User: I want to learn what makes a minibinder better against a WXG100 family type VII secretion target from an Anaerolineae bacterium. Here are the two chains.
Target sequence: MSYEEIKLDYGKAEAMIQSFNAGKQQLEQTNSQMKKIADQLQSGALLGKGGQAFTEAITGSLVPSIDKLTEKFEELAGDVQAAINYMQQADRRAKSKF
Starting binder sequence: EEDPEDLPEAMSEEFPGPEEEVADALKDMAAFAERYPDEVDPELLEKITQAISQVLAQLKLFGDDGPDVASFLADVAFAAALAR

Predicted structure:
Amino acid sequence: MSYEEIKLDYGKAEAMIQSFNAGKQQLEQTNSQMKKIADQLQSGALLGKGGQAFTEAITGSLVPSIDKLTEKFEELAGDVQAAINYMQQADRRAKSKF
Amino acid sequence: EEDPEDLPEAMSEEFPGPEEEVADALKDMAAFAERYPDEVDPELLEKITQAISQVLAQLKLFGDDGPDVASFLADVAFAAALAR
Repeated sequence: MSYEEIKLDYGKAEAMIQSFNAGKQQLEQTNSQMKKIADQLQSGALLGKGGQAFTEAITGSLVPSIDKLTEKFEELAGDVQAAINYMQQADRRAKSKF
Repeated sequence: EEDPEDLPEAMSEEFPGPEEEVADALKDMAAFAERYPDEVDPELLEKITQAISQVLAQLKLFGDDGPDVASFLADVAFAAALAR
């Protein structure tokens, strides 16, 4: 086992999980802000057909896409956590065999 | 307009689905705001710009950390194979 693999094991993996969880939270907050902005545009801030197209880009494209990206961040964090759990179990089993 | 030959976009094609959809949506909104700057209430445009900047930061996080996650998962799989 190389020193880079040992050095990379749990500390870096924990930082990856924290980064994606923080990113998920930020994306959720931003998506909420975008929905509120779209509501404001529809309520009377629209300035013409350009404003309608902008609102549709937010509600029809950006918001759903951010939701999907948020789900991907959650998936990545979960995958890394599962890998950490696997590595910890394998490490304990290897030590107990000696 | 978008050419898959561009090096950054070729790397971005390794992240299909939601990250590409978000990037496309942001690109469309940026193009619209640049073409029709007077079509949106200035106060709302400022809020939209701030929100776009926050999303771009998260796309960069995904682009930067996604390959690191893949590498870590590969290392775990390799270590598991050696332990057998």
What does the site look like?

Advisor: It is a long, mostly greasy surface along the target's helices, including Met16, Phe20, Leu62, Phe73 and Val80, with Lys12, Lys68 and Lys72 adding positive charge. The binder covers it with its helices 2 and 3. Nothing here is measured: models generated the complexes, and the binding effects are predictions scored from those interfaces.

User: Take P18A first. Pro18, on the binder's helix 2, packs against the target's Lys68, Leu69 and Lys72. What does alanine do there?

Advisor: The mutant is a poorer predicted binder than the starting design, which stays the best design so far. The model doesn't settle on a trustworthy pose, so no new contacts can be read. Alanine is smaller than proline, so it probably covers less of Leu69 and the lysines' carbon chains.

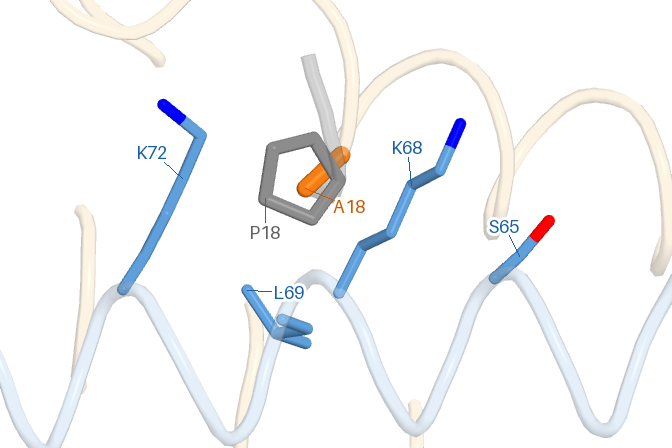
Close-up of P18A, with the old side chain gray, the new one orange, and the target's Ser65, Lys68, Leu69 and Lys72 blue. Throughout, dashed lines are the polar contacts of just the one model drawn; a bond that most other predictions lack is treated as absent in the text.

User: Next is M29V, in the middle of helix 2. Met29 lies against the target's Phe54, Ile58 and Leu62. Is a shorter side chain a loss?

Advisor: No, predicted affinity is higher, and M29V becomes the best design so far. Val29 keeps Ile58 and Leu62 and swaps Phe54 for the target's Ala57. The binder's Phe32 also reaches Ala57, while losing Gly50. Compact, greasy valine probably suits the space beside small Ala57.

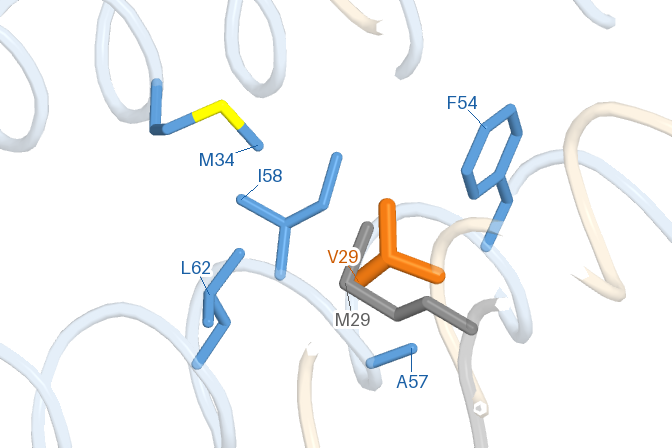
Close-up of M29V beside the target's Met34, Phe54, Ala57, Ile58 and Leu62.

User: What about P18Q/F72W? Pro18 still sits on the target's Lys68, Leu69 and Lys72. Phe72, on helix 3, packs among the target's Asp9, Ala13, Met16, Val80 and Met87.

Advisor: Predicted affinity is far lower, so M29V remains the best design so far. Again there is no reliable pose to read. Tryptophan may be too bulky for Phe72's place, and glutamine is more polar than proline, but the pair can't tell us which mutation does the harm.

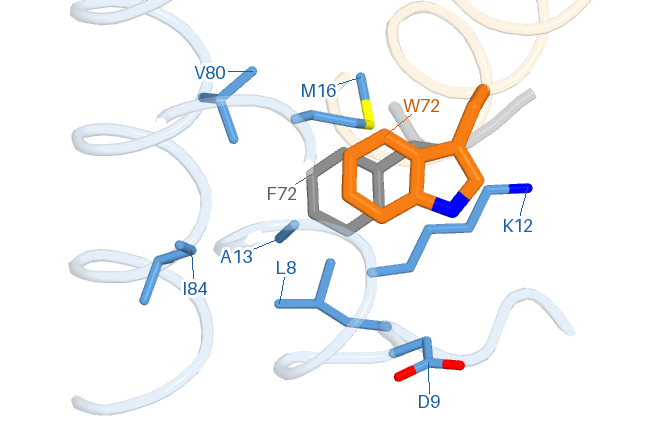
Close-up of F72W, with the target's Leu8, Asp9, Lys12, Ala13, Met16, Val80 and Ile84.

User: Now V69Y alone. Val69 is on helix 3 and touches the target's Phe20. Does a large aromatic ring help?

Advisor: It makes no real difference to predicted affinity, and the best design so far stays as it is. Tyr69 keeps Phe20, adds the target's Leu76 and Val80, and forms a hydrogen bond with Asp79. Those gains may be offset by the cost of fitting a bigger side chain.

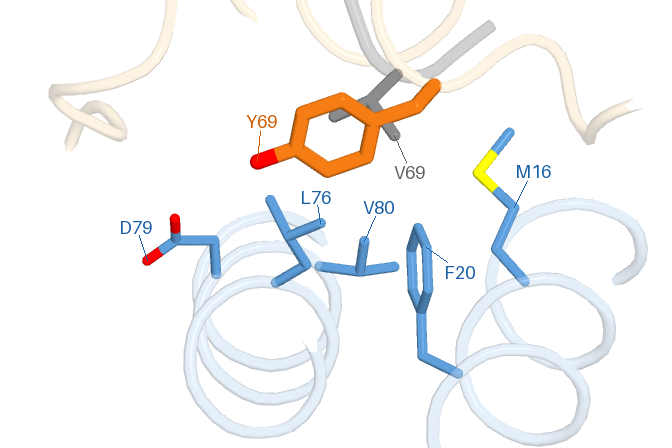
Close-up of V69Y near the target's Met16, Phe20, Leu76, Asp79 and Val80.

User: Consider G66A. Gly66 is on helix 3 and has no steady contact with the target. Can one methyl group matter?

Advisor: Here it does: the mutant is a better predicted binder and becomes the best design so far. Ala66 itself only grazes the target's Phe20. The larger changes are nearby, where the binder's Asp68 forms a salt bridge with the target's Lys12 and Asp75 no longer sits close to the like-charged Asp9. Better-placed charges may explain the gain.

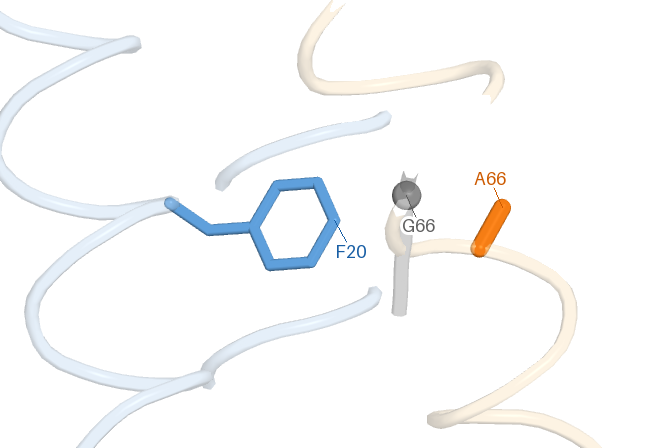
Close-up of G66A beside the target's Phe20, with the old binder laid onto the new pose.

User: Then V55T, on helix 3. Val55 packs on the target's Thr30, and threonine is nearly the same size.

Advisor: Even so, predicted affinity is much lower, and G66A stays the best design so far. No dependable pose comes out of the model. Threonine is more polar than valine, but that alone hardly accounts for so large a drop, and there are no contacts to explain it.

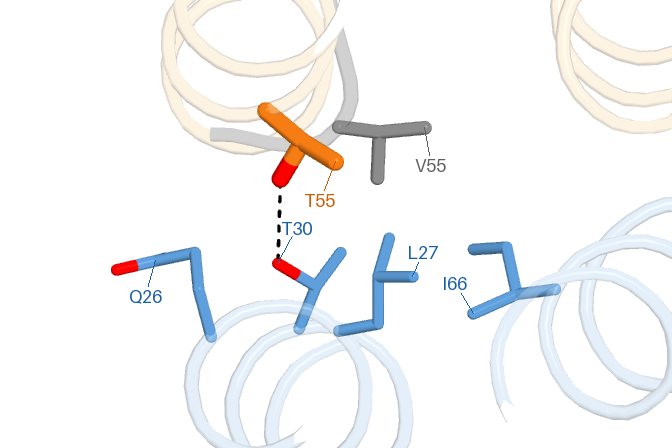
Close-up of V55T, with the target's Gln26, Leu27, Thr30 and Ile66.

User: How about I52E/V69Y? Ile52 lightly brushes the target's Met34, while Val69 now packs on the target's Met16, Phe20 and Val80.

Advisor: This mutant is a far poorer predicted binder, so it isn't carried forward. Glu52 has no steady contact with the target. Tyr69 keeps Met16 and gains a hydrogen bond to Ser19, but loses Phe20 and Val80. V69Y alone was neutral in the earlier design, so suspicion falls on I52E, which puts a charge where a greasy side chain was. The changed background leaves some doubt.

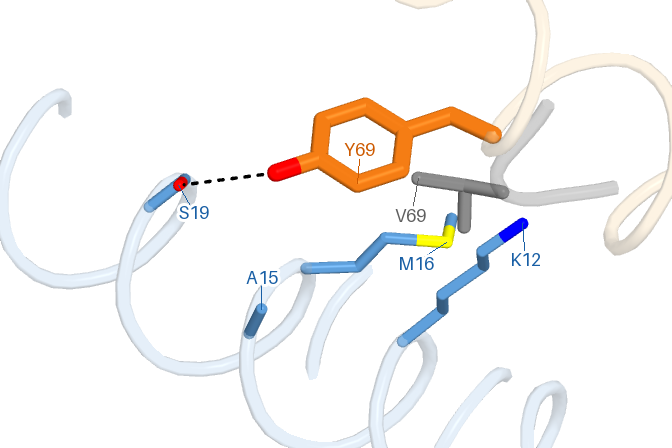
Close-up of V69Y in the I52E/V69Y mutant, with the target's Lys12, Ala15, Met16 and Ser19 and the old binder laid onto the new pose.

User: Next, D65T/F78R, both on helix 3. Asp65 lies against the target's Phe20, and Phe78 has no steady contact.

Advisor: Predicted affinity is higher, and both mutations enter the best design so far. Thr65 packs on the target's Met16 as well as Phe20. Arg78 reaches the target's Ile6, as does the binder's Ala79. Removing a negative charge from beside greasy Phe20 is a plausible help, though the two mutations' shares can't be separated.

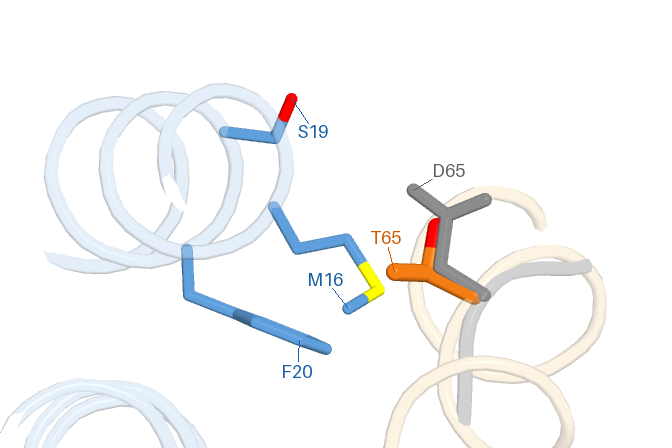
Close-up of D65T beside the target's Met16, Ser19 and Phe20.

User: What of V40D/F72Q? Val40, in the loop between helices 2 and 3, touches the target's Leu46. Phe72 now packs among the target's Leu8, Tyr10, Ala13, Met16, Val80, Ala83 and Ile84.

Advisor: Predicted affinity falls a long way, and the best design so far is unchanged. Asp40 loses its steady contact, and Gln72 keeps only Leu8 and Met16. Both mutations put polar groups where greasy ones were, which probably weakens the packing, but the blame can't be divided.

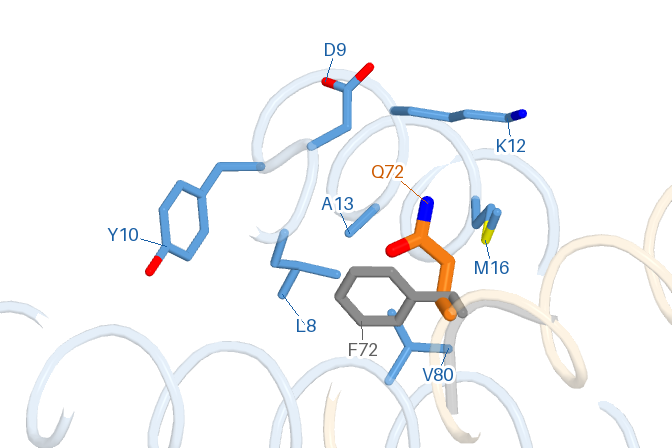
Close-up of F72Q, with the target's Leu8, Asp9, Tyr10, Lys12, Ala13, Met16 and Val80.

User: And A25M/K47R? Ala25 on helix 2 packs on the target's Ser61 and Leu62. Lys47 on helix 3 packs on the target's Ile37.

Advisor: The pair makes a poorer predicted binder, so neither mutation is kept. Met25 holds the same two residues, and Arg47 keeps Ile37 while adding a hydrogen bond to the target's Gln40. The contacts don't account for the loss. Methionine's extra bulk could be crowding a tight spot, but that is only a guess.

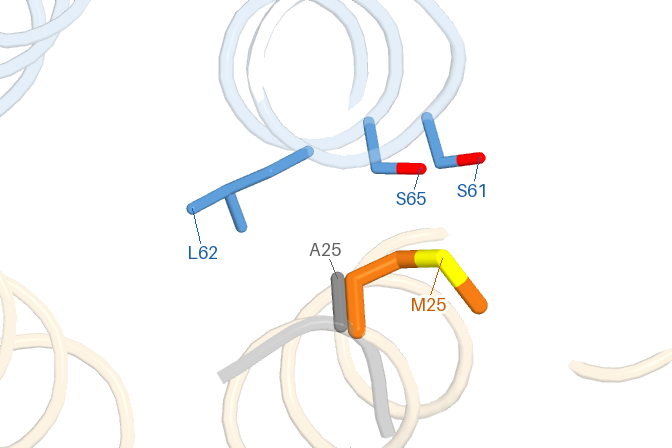
Close-up of A25M against the target's Ser61, Leu62 and Ser65.

User: Try L26A/F72P. Leu26 on helix 2 packs on the target's Leu62, and Phe72 has the same broad greasy surroundings as before.

Advisor: Predicted affinity is far lower, and the best design so far stands. Ala26 barely reaches Leu62, and Pro72 has no steady contact with the target. Proline usually disrupts the middle of a helix, so it may do much of the damage, but trimming Leu26 could contribute too.

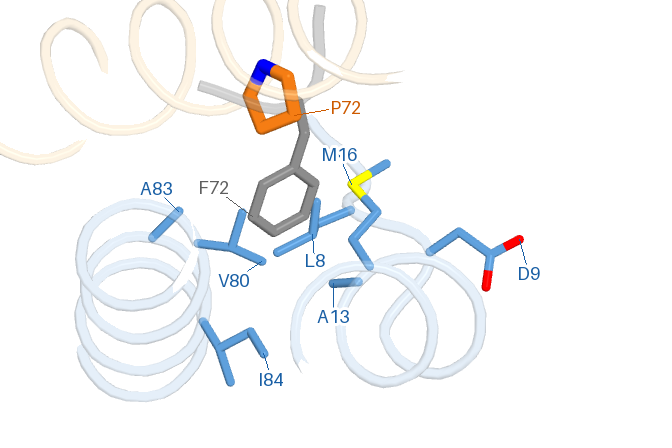
Close-up of F72P, with the target's Leu8, Asp9, Ala13, Met16, Val80, Ala83 and Ile84.

User: Now M11R/P37R. Met11 is on helix 1 and Pro37 on helix 2, and neither has a steady contact with the target.

Advisor: The mutant is a better predicted binder, and both mutations join the best design so far. Neither arginine gains a steady contact, so the interface doesn't explain the improvement. Nor can it be assigned to one of the two.

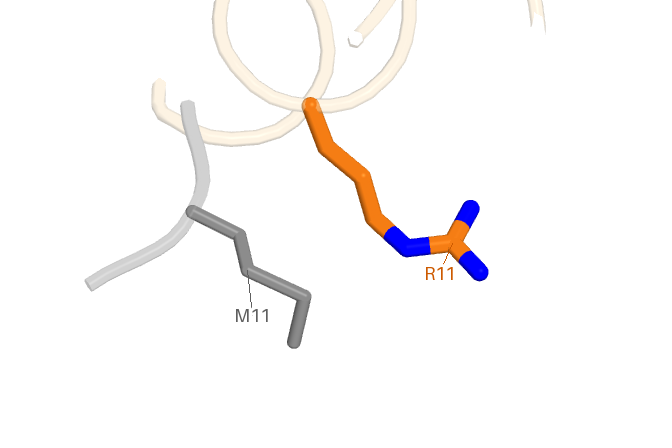
Close-up of M11R, with the old binder laid onto the new pose and no target residue close enough to be drawn.

User: What about Q54R? Gln54 on helix 3 makes a hydrogen bond to the target's Thr30.

Advisor: Predicted affinity is essentially unchanged, so Gln54 stays. Arg54 makes its hydrogen bond to the target's Gln33 instead. One polar partner replaces another, which may be why the balance holds.

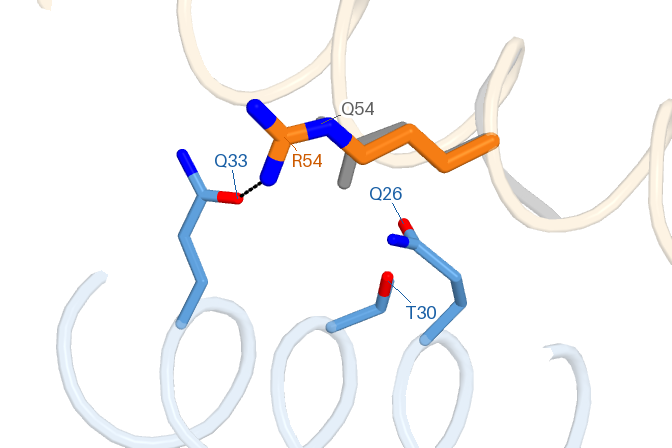
Close-up of Q54R, with the target's Gln26, Thr30 and Gln33.

User: V22H comes next. Val22 on helix 2 packs on the target's Ser65, Ile66 and Leu69. Could histidine use that serine?

Advisor: It does, with hydrogen bonds to Ser65's side chain and backbone, yet the mutant is a poorer predicted binder. The best design so far keeps valine. His22 loses Ile66, and the binder's Pro18 loses Lys68, Leu69 and Lys72. The new polar contacts probably don't repay that lost packing.

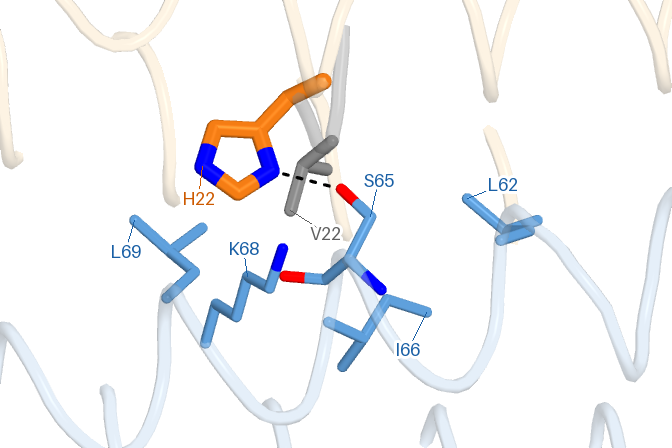
Close-up of V22H, with the target's Leu62, Ser65, Ile66, Lys68 and Leu69.

User: Does A66G, which reverses the earlier mutation, undo its benefit? Ala66 only grazes the target's Phe20.

Advisor: Not in this background: predicted affinity is about the same, and the best design so far retains alanine. Gly66 grazes Phe20 too, and the binder's Leu61 now packs on it. The salt bridge between the binder's Asp68 and the target's Lys12 isn't among the losses, which may be why little changes.

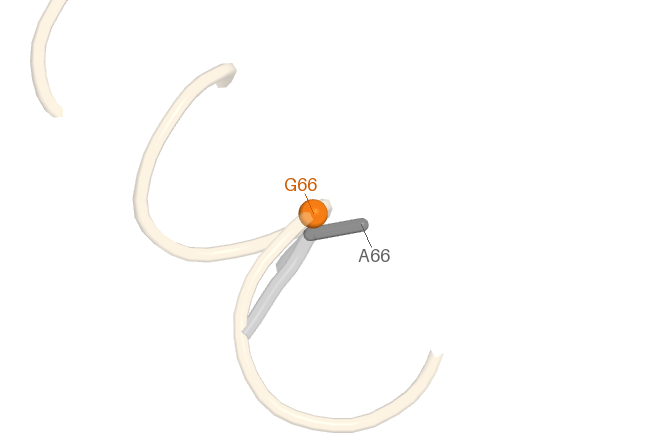
Close-up of A66G, with no target residue close enough to be drawn.

User: And V40L/V55T? Val40 packs on the target's Leu46, while Val55 now only grazes Thr30 and Ile66.

Advisor: The two leave predicted affinity roughly where it was, and they aren't adopted. Leu40 keeps Leu46, and Thr55 packs on Ile66, though the binder's Leu44 loses the target's Leu41. Leucine is as greasy as valine, which fits the even result at 40. V55T did great harm in an earlier design, so its effect seems to depend on the background or its partner.

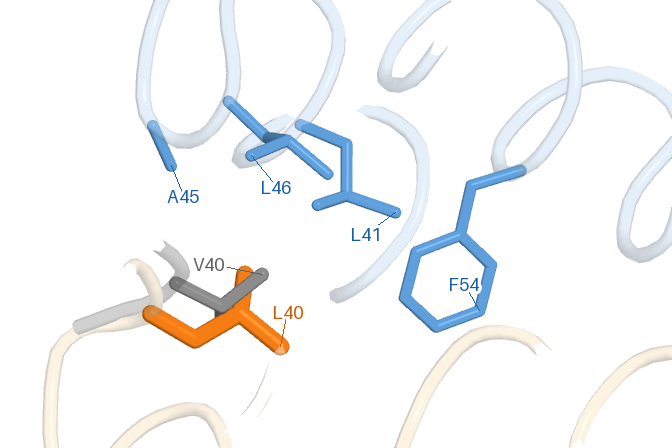
Close-up of V40L, with the target's Leu41, Ala45, Leu46 and Phe54.

User: How does E39R/F72L do? Glu39, at the end of helix 2, packs on the target's Leu46. Phe72 packs on the target's Leu8, Tyr10, Ala13, Met16, Val80 and Ile84.

Advisor: It is no better and no worse as a predicted binder, so the best design so far is kept. Arg39 still packs on Leu46. Leu72 holds only Ala13 and Met16, but it remains greasy, which may soften the loss of the ring. One mutation could also be masking the other.

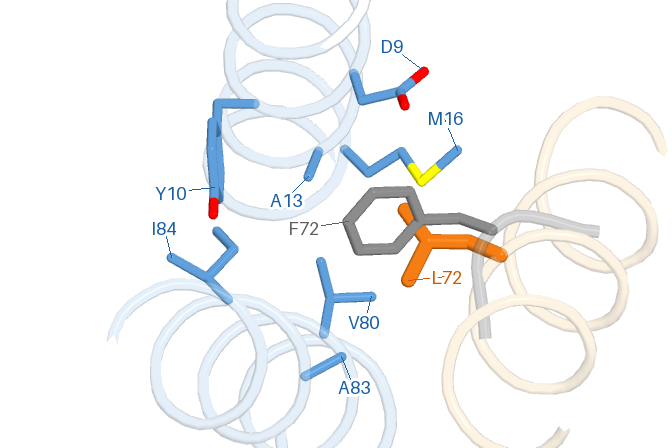
Close-up of F72L, with the target's Asp9, Tyr10, Ala13, Met16, Val80, Ala83 and Ile84.

User: Next, Q58N/A80I on helix 3. Gln58 packs on the target's Gln26, Leu27 and Phe73, and Ala80 grazes Met87.

Advisor: Predicted affinity barely moves, and neither mutation is carried forward. Asn58 keeps Leu27 and Phe73, adds Gly23, and hydrogen-bonds to Gln26. Ile80 packs on the target's Tyr86, but the binder's Ala79 loses Ile6. Asparagine is shorter but equally polar, in line with the small effect.

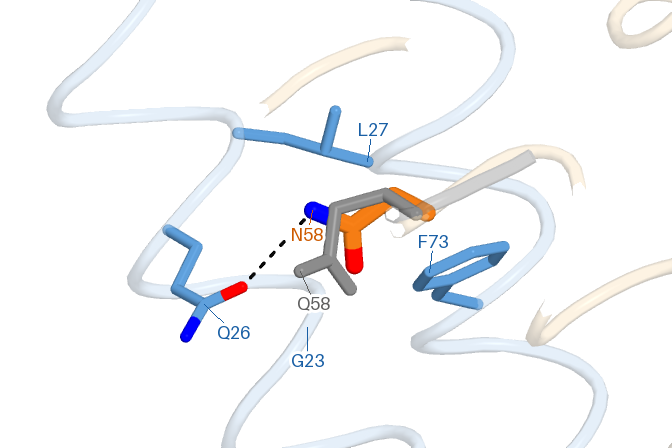
Close-up of Q58N, with the target's Gly23, Gln26, Leu27 and Phe73.

User: What about A51G/V69A? Ala51 packs on the target's Met34, and Val69 on Met16, Phe20 and Val80.

Advisor: Predicted affinity is again level, and the best design so far is unchanged. Gly51 only grazes Thr30 and Met34, while Ala69 keeps Met16 and Phe20. The binder's Phe62 picks up the target's Leu69 and Lys72, which may compensate for the smaller side chains.

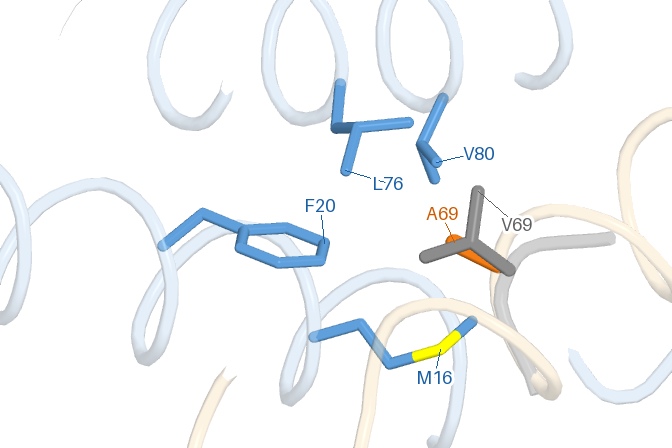
Close-up of V69A, with the target's Met16, Phe20, Leu76 and Val80.

User: Which design is best overall, and how does it differ from the start?

Advisor: It is the one carrying M11R, M29V, P37R, D65T, G66A and F78R, and it is a far better predicted binder than the starting design.
Final binder sequence: EEDPEDLPEARSEEFPGPEEEVADALKDVAAFAERYRDEVDPELLEKITQAISQVLAQLKLFGDTAPDVASFLADVARAAALAR

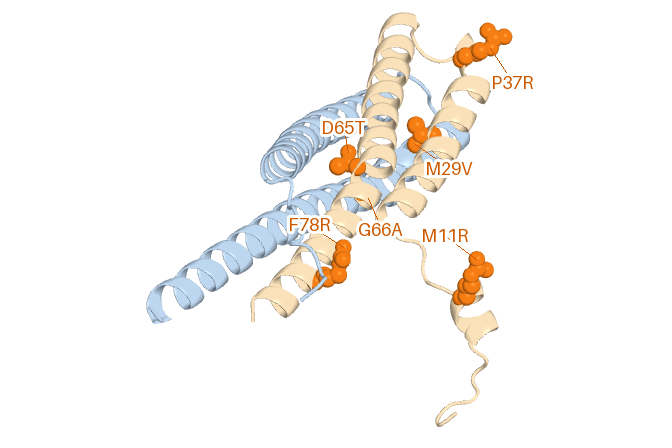
The whole final complex, with the target pale blue, the binder pale orange, and the side chains that differ from the start shown as orange spheres.

User: So what does this target want from a binder?

Advisor: The predictions favor a greasy helix 2. Pro18 should cover the target's Lys68, Leu69 and Lys72, since alanine there is predicted to be worse. Val22 is preferred to histidine, and compact Val29 to methionine. Leu26 and small Ala25 look worth keeping, though their replacements were tested only in pairs.

On helix 3, position 72 sits in a greasy pocket. Leucine is tolerated there alongside E39R, while tryptophan, glutamine and proline each appear in pairs with far lower predicted affinity. Position 69 is forgiving: tyrosine alone is neutral, as is alanine paired with A51G. Position 65, beside Phe20, seems to favor uncharged threonine over aspartate, though F78R came with it. Position 54 accepts either glutamine or arginine as a polar partner.

Charge is best placed where it has a partner, as with the binder's Glu21 near Lys68 and Asp68 near Lys12. Avoid burying it against greasy surfaces: I52E and V40D both appear in mutants that fall far, though neither was tested alone. Alanine at 66 helped once, but reverting it later cost nothing. Treat V55T with caution, because its effect changed with the design around it.